# Mutating a minibinder against ribosomal protein bS20

The target was small ribosomal subunit protein bS20 from a Magnetococcales bacterium.

Target sequence: MATHQQAKKRIRQTARITERNRAARSTMRSSIKALETAIEAGDKDKIGQTFTTAMANLHKAASKGLIKKETASRKISRLSARVKGLSA

Starting minibinder: SEEKEILKEFVEESRSAVEKILEKGLSPEELIEASKESVKSIVKKYLKKYKKVKEKLQDLLSLIEAAFDVFASLGMPESMIEPFVKLGESID

Folding the sequences together gives this model.
Amino acid sequence: MATHQQAKKRIRQTARITERNRAARSTMRSSIKALETAIEAGDKDKIGQTFTTAMANLHKAASKGLIKKETASRKISRLSARVKGLSA
Amino acid sequence: SEEKEILKEFVEESRSAVEKILEKGLSPEELIEASKESVKSIVKKYLKKYKKVKEKLQDLLSLIEAAFDVFASLGMPESMIEPFVKLGESID
């Protein structure tokens, strides 16, 4: 049986964790979109920058449990294949 | 944590090894292959010493190799340092 003050503290902590997780997912999705945009533009320098950023963000999200490791691995593999498809 | 520090040491040691290989004036294919072999050797060393982080080290190796393959296909072997910078920043 939690006191009113203990319940309020738990609500504040849950809100902070929820917002932190939302921000991390948004950062991950934004970095993937940046890479996809660079691929469509064919800009090799931007592709290199955005690929390492997206890779690192997918790894970080998986290590925090926001996505499964297998999901992160599949996404990285598909993105790598798209980049390789640009080379003649 | 102890596991995070081990992974950061691995990333920095691997970065240093690749930097030295890039100085050698090798062909792009030779640079990539030598760099992959060097990182694999470092992984083996860390696996003997730190068995707790086996899965995490193997995950990092897979990411590094994927990035090396991307930079090879783009013709940018000099950029093989960048994955280590980004992965080092992401380990928290």

All structures and binding effects described here were inferred by computation, not observed in experiments.

## Contacts with the target's Met55 and Lys69

The first variant changed leucine 87 to arginine in the binder's fourth helix, where the leucine had rested against the target's Met55. It was a far poorer predicted binder than the starting design, which remained the incumbent. Arg87 found no stable partner, and the binder's Phe71, Pro83 and Lys86 all lost touch with the target's Thr52. A long, charged side chain probably suited this nonpolar spot badly and unsettled its neighbours.

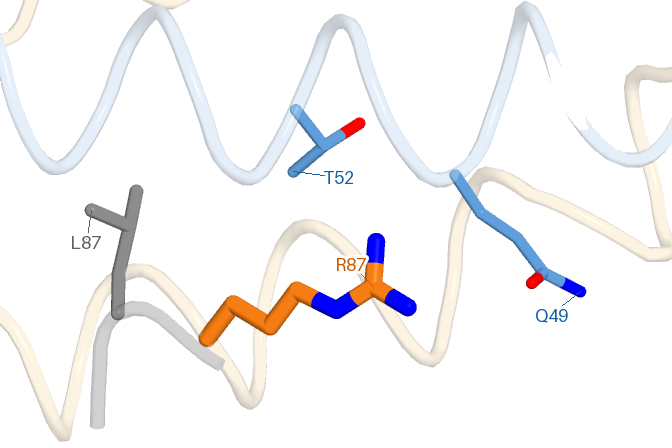
Leucine 87 to arginine near the target's Gln49 and Thr52, with the old binder laid onto the new pose, the old side chain gray, the new one orange and target residues blue. These views use one predicted model apiece and draw its polar contacts as dashes; some don't hold up in repeat predictions, and the text doesn't count them.

In the binder's third helix, Glu55 formed a salt bridge with the target's Lys69. Mutating glutamate 55 to tryptophan was predicted to impair binding severely. The variant could not be placed reliably on the target, so its contacts offered no explanation; the missing charge and the bulky ring were both candidates.

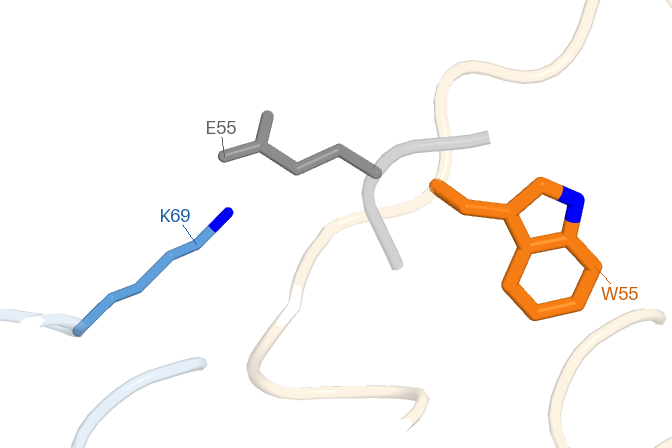
Glutamate 55 to tryptophan beside the target's Lys69, with the variant laid onto the incumbent's pose.

The same bridging residue was mutated again, glutamate 55 to arginine. Predicted binding was essentially unchanged, and the incumbent stayed. Arg55 made no lasting contact with the target, which suggested that the salt bridge was dispensable and that tryptophan's trouble lay in its shape or hydrophobicity. The binder's Asp59, which also paired with Lys69 in the incumbent, may have sufficed.

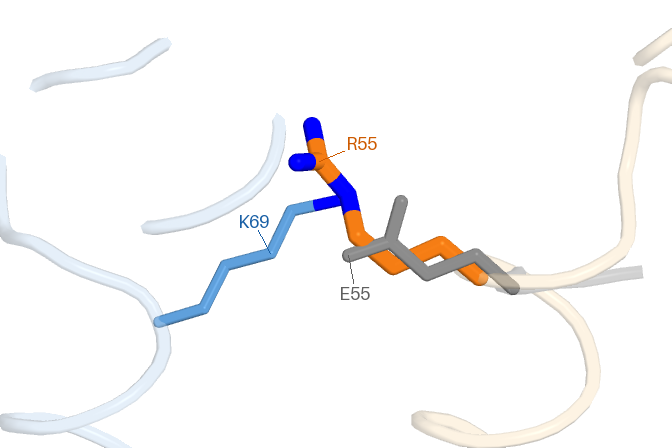
Glutamate 55 to arginine near the target's Lys69.

## The third helix and its neighbours

One variant combined leucine 60 to histidine, serine 73 to tyrosine and leucine 74 to glutamate. Leu60 had touched the target's His59, Ser73 had met Lys84 and made a backbone hydrogen bond to Ser87, and Leu74 had nestled among Lys44, Ile47 and Val83. Together the mutations were predicted to impair binding greatly, and no dependable pose emerged. A carboxylate pressed against isoleucine and valine was a plausible cost, but no mutation was tested alone.

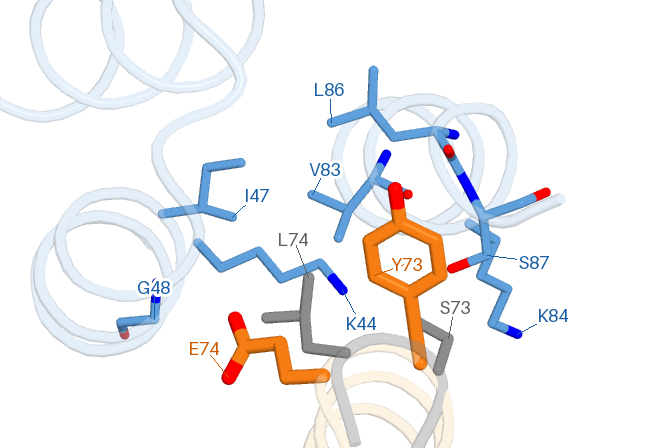
Serine 73 to tyrosine and leucine 74 to glutamate near the target's Lys44, Ile47, Val83, Lys84 and Ser87, with the variant laid onto the incumbent's pose.

The binder's Leu63 lay against the target's Met55, His59 and Ile76. Changing leucine 63 to isoleucine gave a poorer predicted binder. Ile63 reached only His59, and the binder's Leu87 also came away from Met55. Isoleucine branches closer to the backbone, so it probably could not extend across this patch despite being just as hydrophobic.

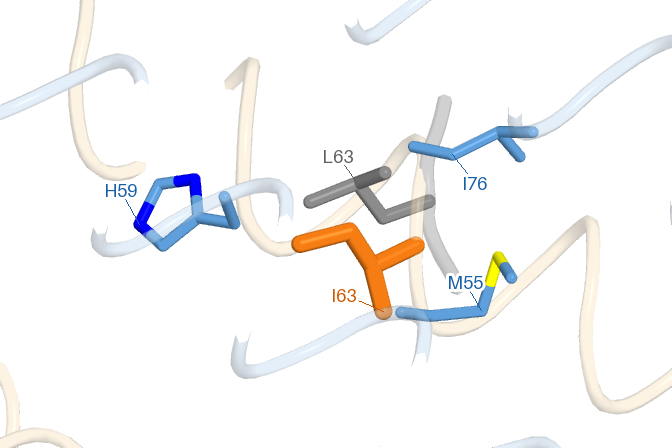
Leucine 63 to isoleucine facing the target's Met55, His59 and Ile76.

Next came leucine 87 to phenylalanine, again at the binder's contact with the target's Met55. This variant was about level with the incumbent in predicted binding and was not kept. The ring held Met55 and added Ala56, while the binder's Leu60 left His59 and its Met76 left the target's Lys44. The site seemed to accept a larger nonpolar group, with gains and losses cancelling.

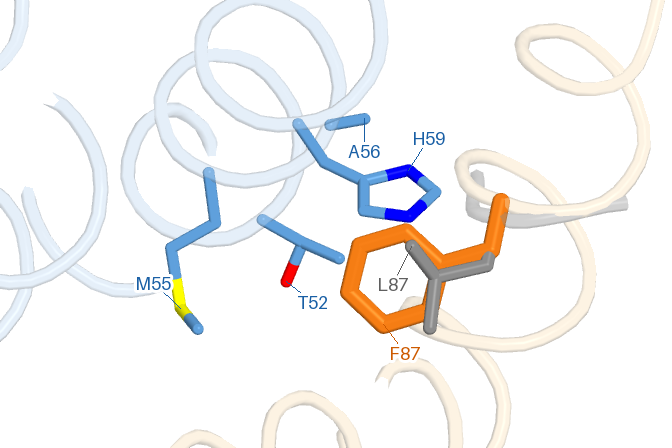
Leucine 87 to phenylalanine near the target's Thr52, Met55, Ala56 and His59.

Aspartate 69 to glutamine, glutamate 82 to threonine and lysine 86 to histidine were introduced together. Asp69 had only grazed the target's Lys84, and Glu82 its Thr52, while Lys86 had leaned on Thr52. The combination was predicted to impair binding. Gln69 brushed Ser80 and Lys84, Thr82 stayed marginal, His86 touched Thr52 and Ala56, and the binder's Met76 lost Lys44. Removing acids opposite a basic target may have hurt, though the contacts singled out no cause.

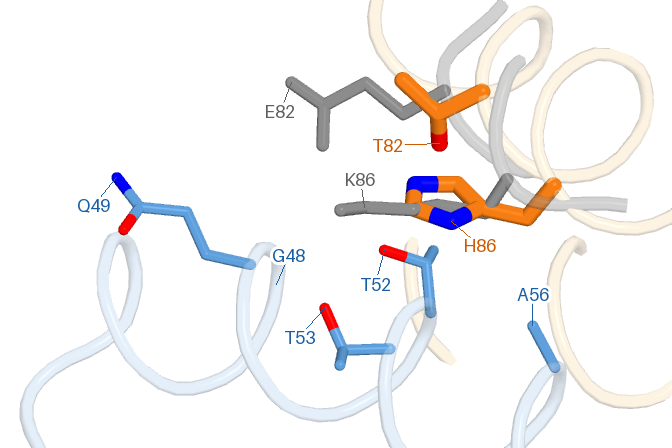
Lysine 86 to histidine and glutamate 82 to threonine near the target's Gln49, Thr52, Thr53 and Ala56.

Another variant carried leucine 60 to phenylalanine, leucine 74 to isoleucine and methionine 76 to leucine. Leu60 had contacted the target's His59, Leu74 its Lys44, Ile47 and Val83, and Met76, in the loop after the third helix, its Lys44. The result was a poorer predicted binder. Phe60 kept His59, but Ile74 no longer reached Val83, and Leu76 merely skimmed Lys44 and Asp45. Looser packing at this end was a likely reason, although the effects could not be separated.

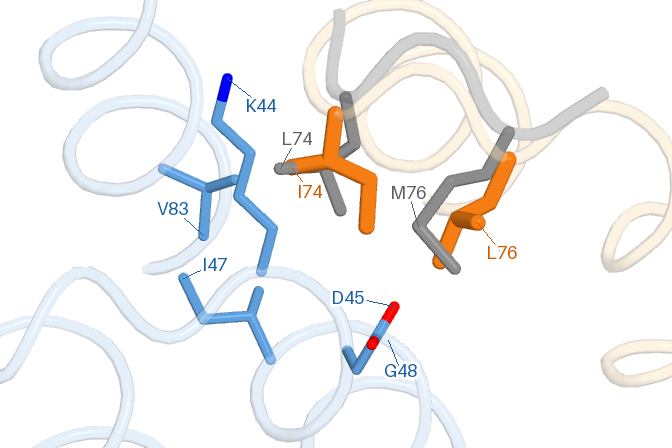
Leucine 74 to isoleucine and methionine 76 to leucine near the target's Lys44, Asp45, Ile47 and Val83.

The binder's Ala67 made only light contact with the target's Phe51 and Met55. Mutating alanine 67 to arginine was predicted to impair binding drastically, and left the complex without a trustworthy arrangement. The alanine probably occupied a tight, hydrophobic space with no room for a large charged group. Light contact did not necessarily mean spare room.

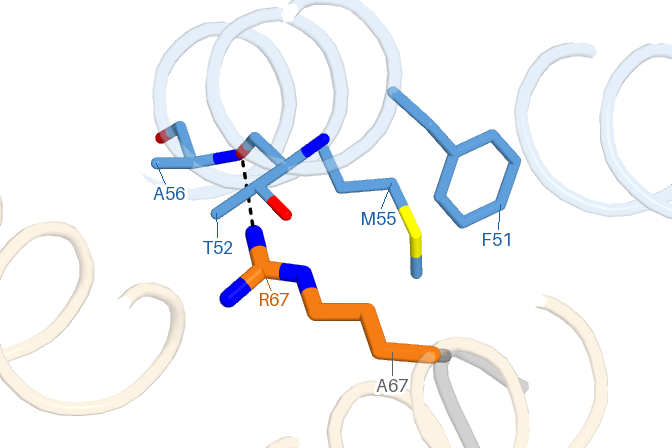
Alanine 67 to arginine facing the target's Phe51, Thr52, Met55 and Ala56.

Leucine 60 to aspartate, phenylalanine 71 to valine and methionine 76 to glutamate followed as a set. The old residues had contacted the target at His59, at Gly48 and Thr52, and at Lys44, respectively. This was a much poorer predicted binder, whose position on the target remained uncertain. It had given up considerable nonpolar surface, a possible cause that could not be pinned on any one position.

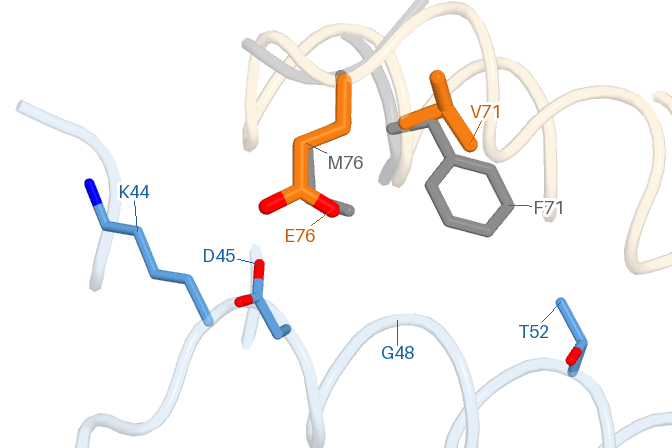
Methionine 76 to glutamate and phenylalanine 71 to valine near the target's Lys44, Asp45, Gly48 and Thr52.

The binder position facing the target's Met55, His59 and Ile76 was revisited with leucine 63 to tyrosine. The mutation was predicted to improve binding, and this variant became the incumbent. Tyr63 retained those partners, the binder's Ala66 gained a backbone hydrogen bond to the target's Ser80, and Met76 drew away from Lys44. The long, flat ring probably covered the patch more fully than leucine, whereas isoleucine had fallen short.

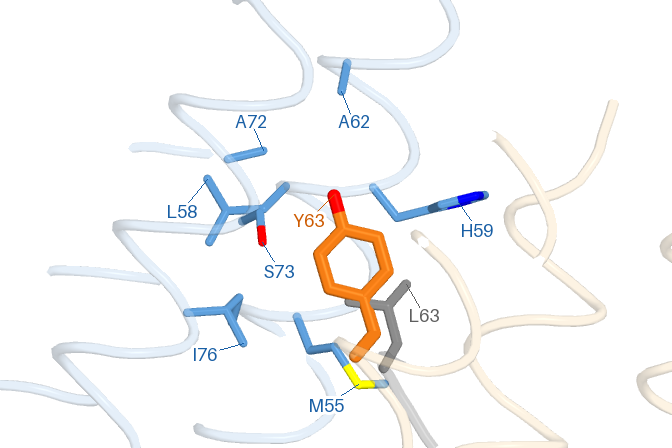
Leucine 63 to tyrosine among the target's Met55, Leu58, His59, Ala62 and Ile76.

## The fourth helix and nearby contacts

With Tyr63 in place, lysine 86 to alanine shortened a binder side chain that had lain against the target's Thr52. The variant was a better predicted binder and took over as incumbent. Ala86 only just reached Thr52 and Ala56. Other contacts disappeared too: the binder's Ala67 with Phe51, Phe71 with Thr52, and the hydrogen bond from Ser73 to the target's Ser87. Contacts therefore did not explain the gain; removing a positive charge near a basic target, or alanine's preference for helices, might have.

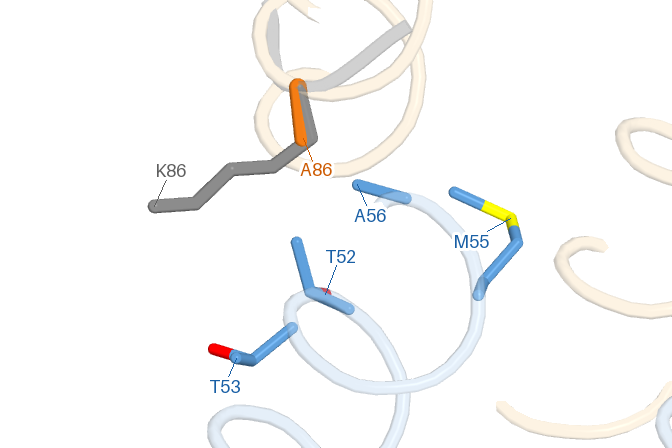
Lysine 86 to alanine near the target's Thr52, Thr53, Met55 and Ala56.

The binder's Glu82 still sat at the fringe of the target's Thr52. Changing glutamate 82 to leucine was predicted to impair binding, so the glutamate stayed. Leu82 was equally peripheral, and the binder even regained contacts from Glu55 to Lys69, Ala67 to Phe51 and Phe71 to Thr52. Those changes did not account for the outcome. Leucine may have forfeited a helpful negative charge while burying little surface.

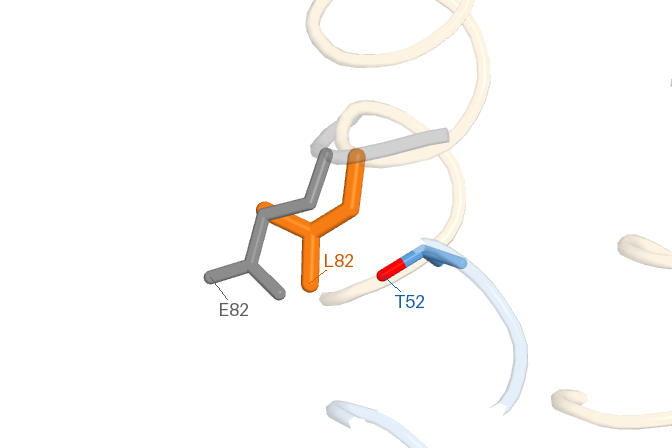
Glutamate 82 to leucine beside the target's Thr52.

The next variant joined phenylalanine 71 to methionine, methionine 76 to lysine and proline 83 to phenylalanine. In the incumbent, these binder residues touched the target's Gly48, Lys44 and Met55, respectively. It emerged as a better predicted binder, and all three mutations passed into the new incumbent. Met71 kept Gly48, Lys76 lay along Lys44 and formed a salt bridge with Asp45, and Phe83 covered Thr52 and Met55. The binder's Glu55 and Asp59 both paired with Lys69, while Leu87 left Met55. The new charge pair and broader aromatic packing could each have helped, but neither was isolated.

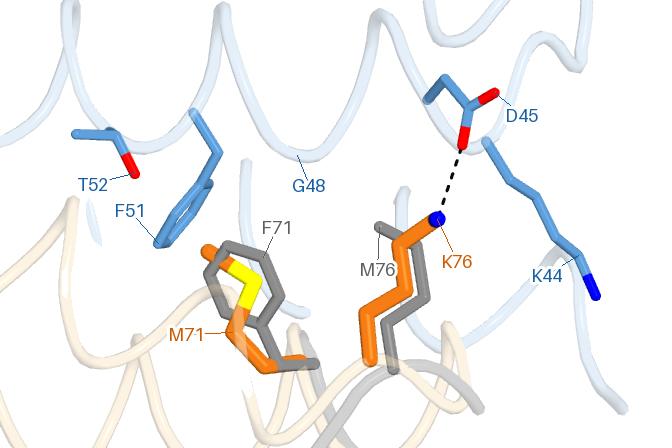
Methionine 76 to lysine and phenylalanine 71 to methionine near the target's Lys44, Asp45, Gly48 and Thr52.

The binder's Leu87 now rested on the target's His59. Mutating leucine 87 to isoleucine made no appreciable difference to predicted binding, and leucine was retained. Ile87 kept that contact, although Tyr63 lost a hydrogen bond it had been making to the His59 backbone. As with phenylalanine earlier, nonpolar character seemed to matter more here than exact shape.

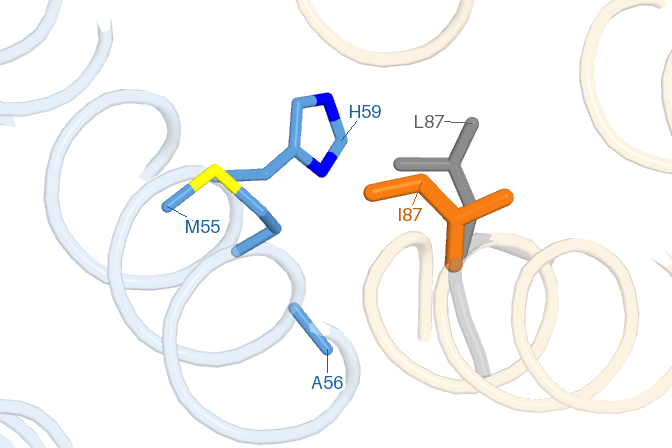
Leucine 87 to isoleucine near the target's Met55, Ala56 and His59.

The binder's Ser90 sat against the target's Ala56 and hydrogen-bonded to His59. Serine 90 to threonine produced a far poorer predicted binder. Thr90 preserved both interactions, but Tyr63 again lost its bond to the His59 backbone. Since the Ile87 variant had tolerated that loss, it was an insufficient explanation. The extra methyl group may have crowded the site or strained the helix.

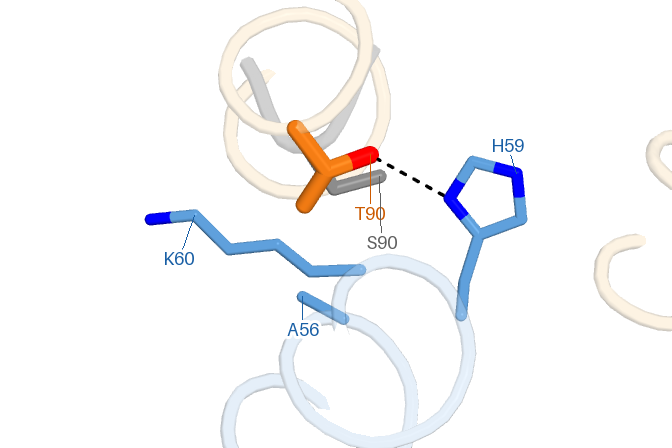
Serine 90 to threonine near the target's Ala56, His59 and Lys60.

## The whole interface

The best design carried Tyr63, Met71, Lys76, Phe83 and Ala86. It was a far better predicted binder than the starting design, with a confidently modelled interface.

Final minibinder: SEEKEILKEFVEESRSAVEKILEKGLSPEELIEASKESVKSIVKKYLKKYKKVKEKLQDLLSYIEAAFDVMASLGKPESMIEFFVALGESID

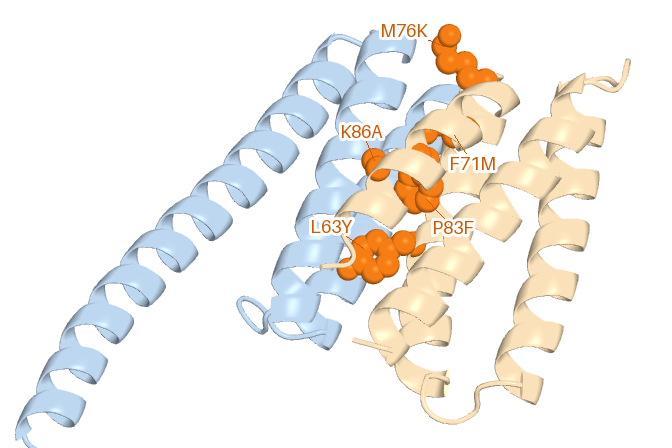
The final complex, with the target pale blue, the binder pale orange and side chains that differ from the start shown as orange spheres.

The predictions favored a largely nonpolar centre on the binder: tyrosine at 63 against the target's Met55, Leu58, His59 and Ile76, valine at 70 against Phe51, Ser80 and Val83, and leucine at 74 against Lys44, Ile47 and Val83. Hydrophobic residues at binder positions 60 and 87 met His59, and small ones suited 67, 86 and 90. Met71, Lys76 and Phe83 were favored as a group.

Around the rim, the binder's Glu55 and Asp59 paired with the target's Lys69, Asp69 with Lys84, and Lys76 with Asp45, although the Glu55 bridge appeared optional. The predictions argued against arginine at binder positions 67 and 87, tryptophan at 55, isoleucine at 63, leucine at 82 and threonine at 90, and, less conclusively, against acids in place of the leucines at 60 and 74.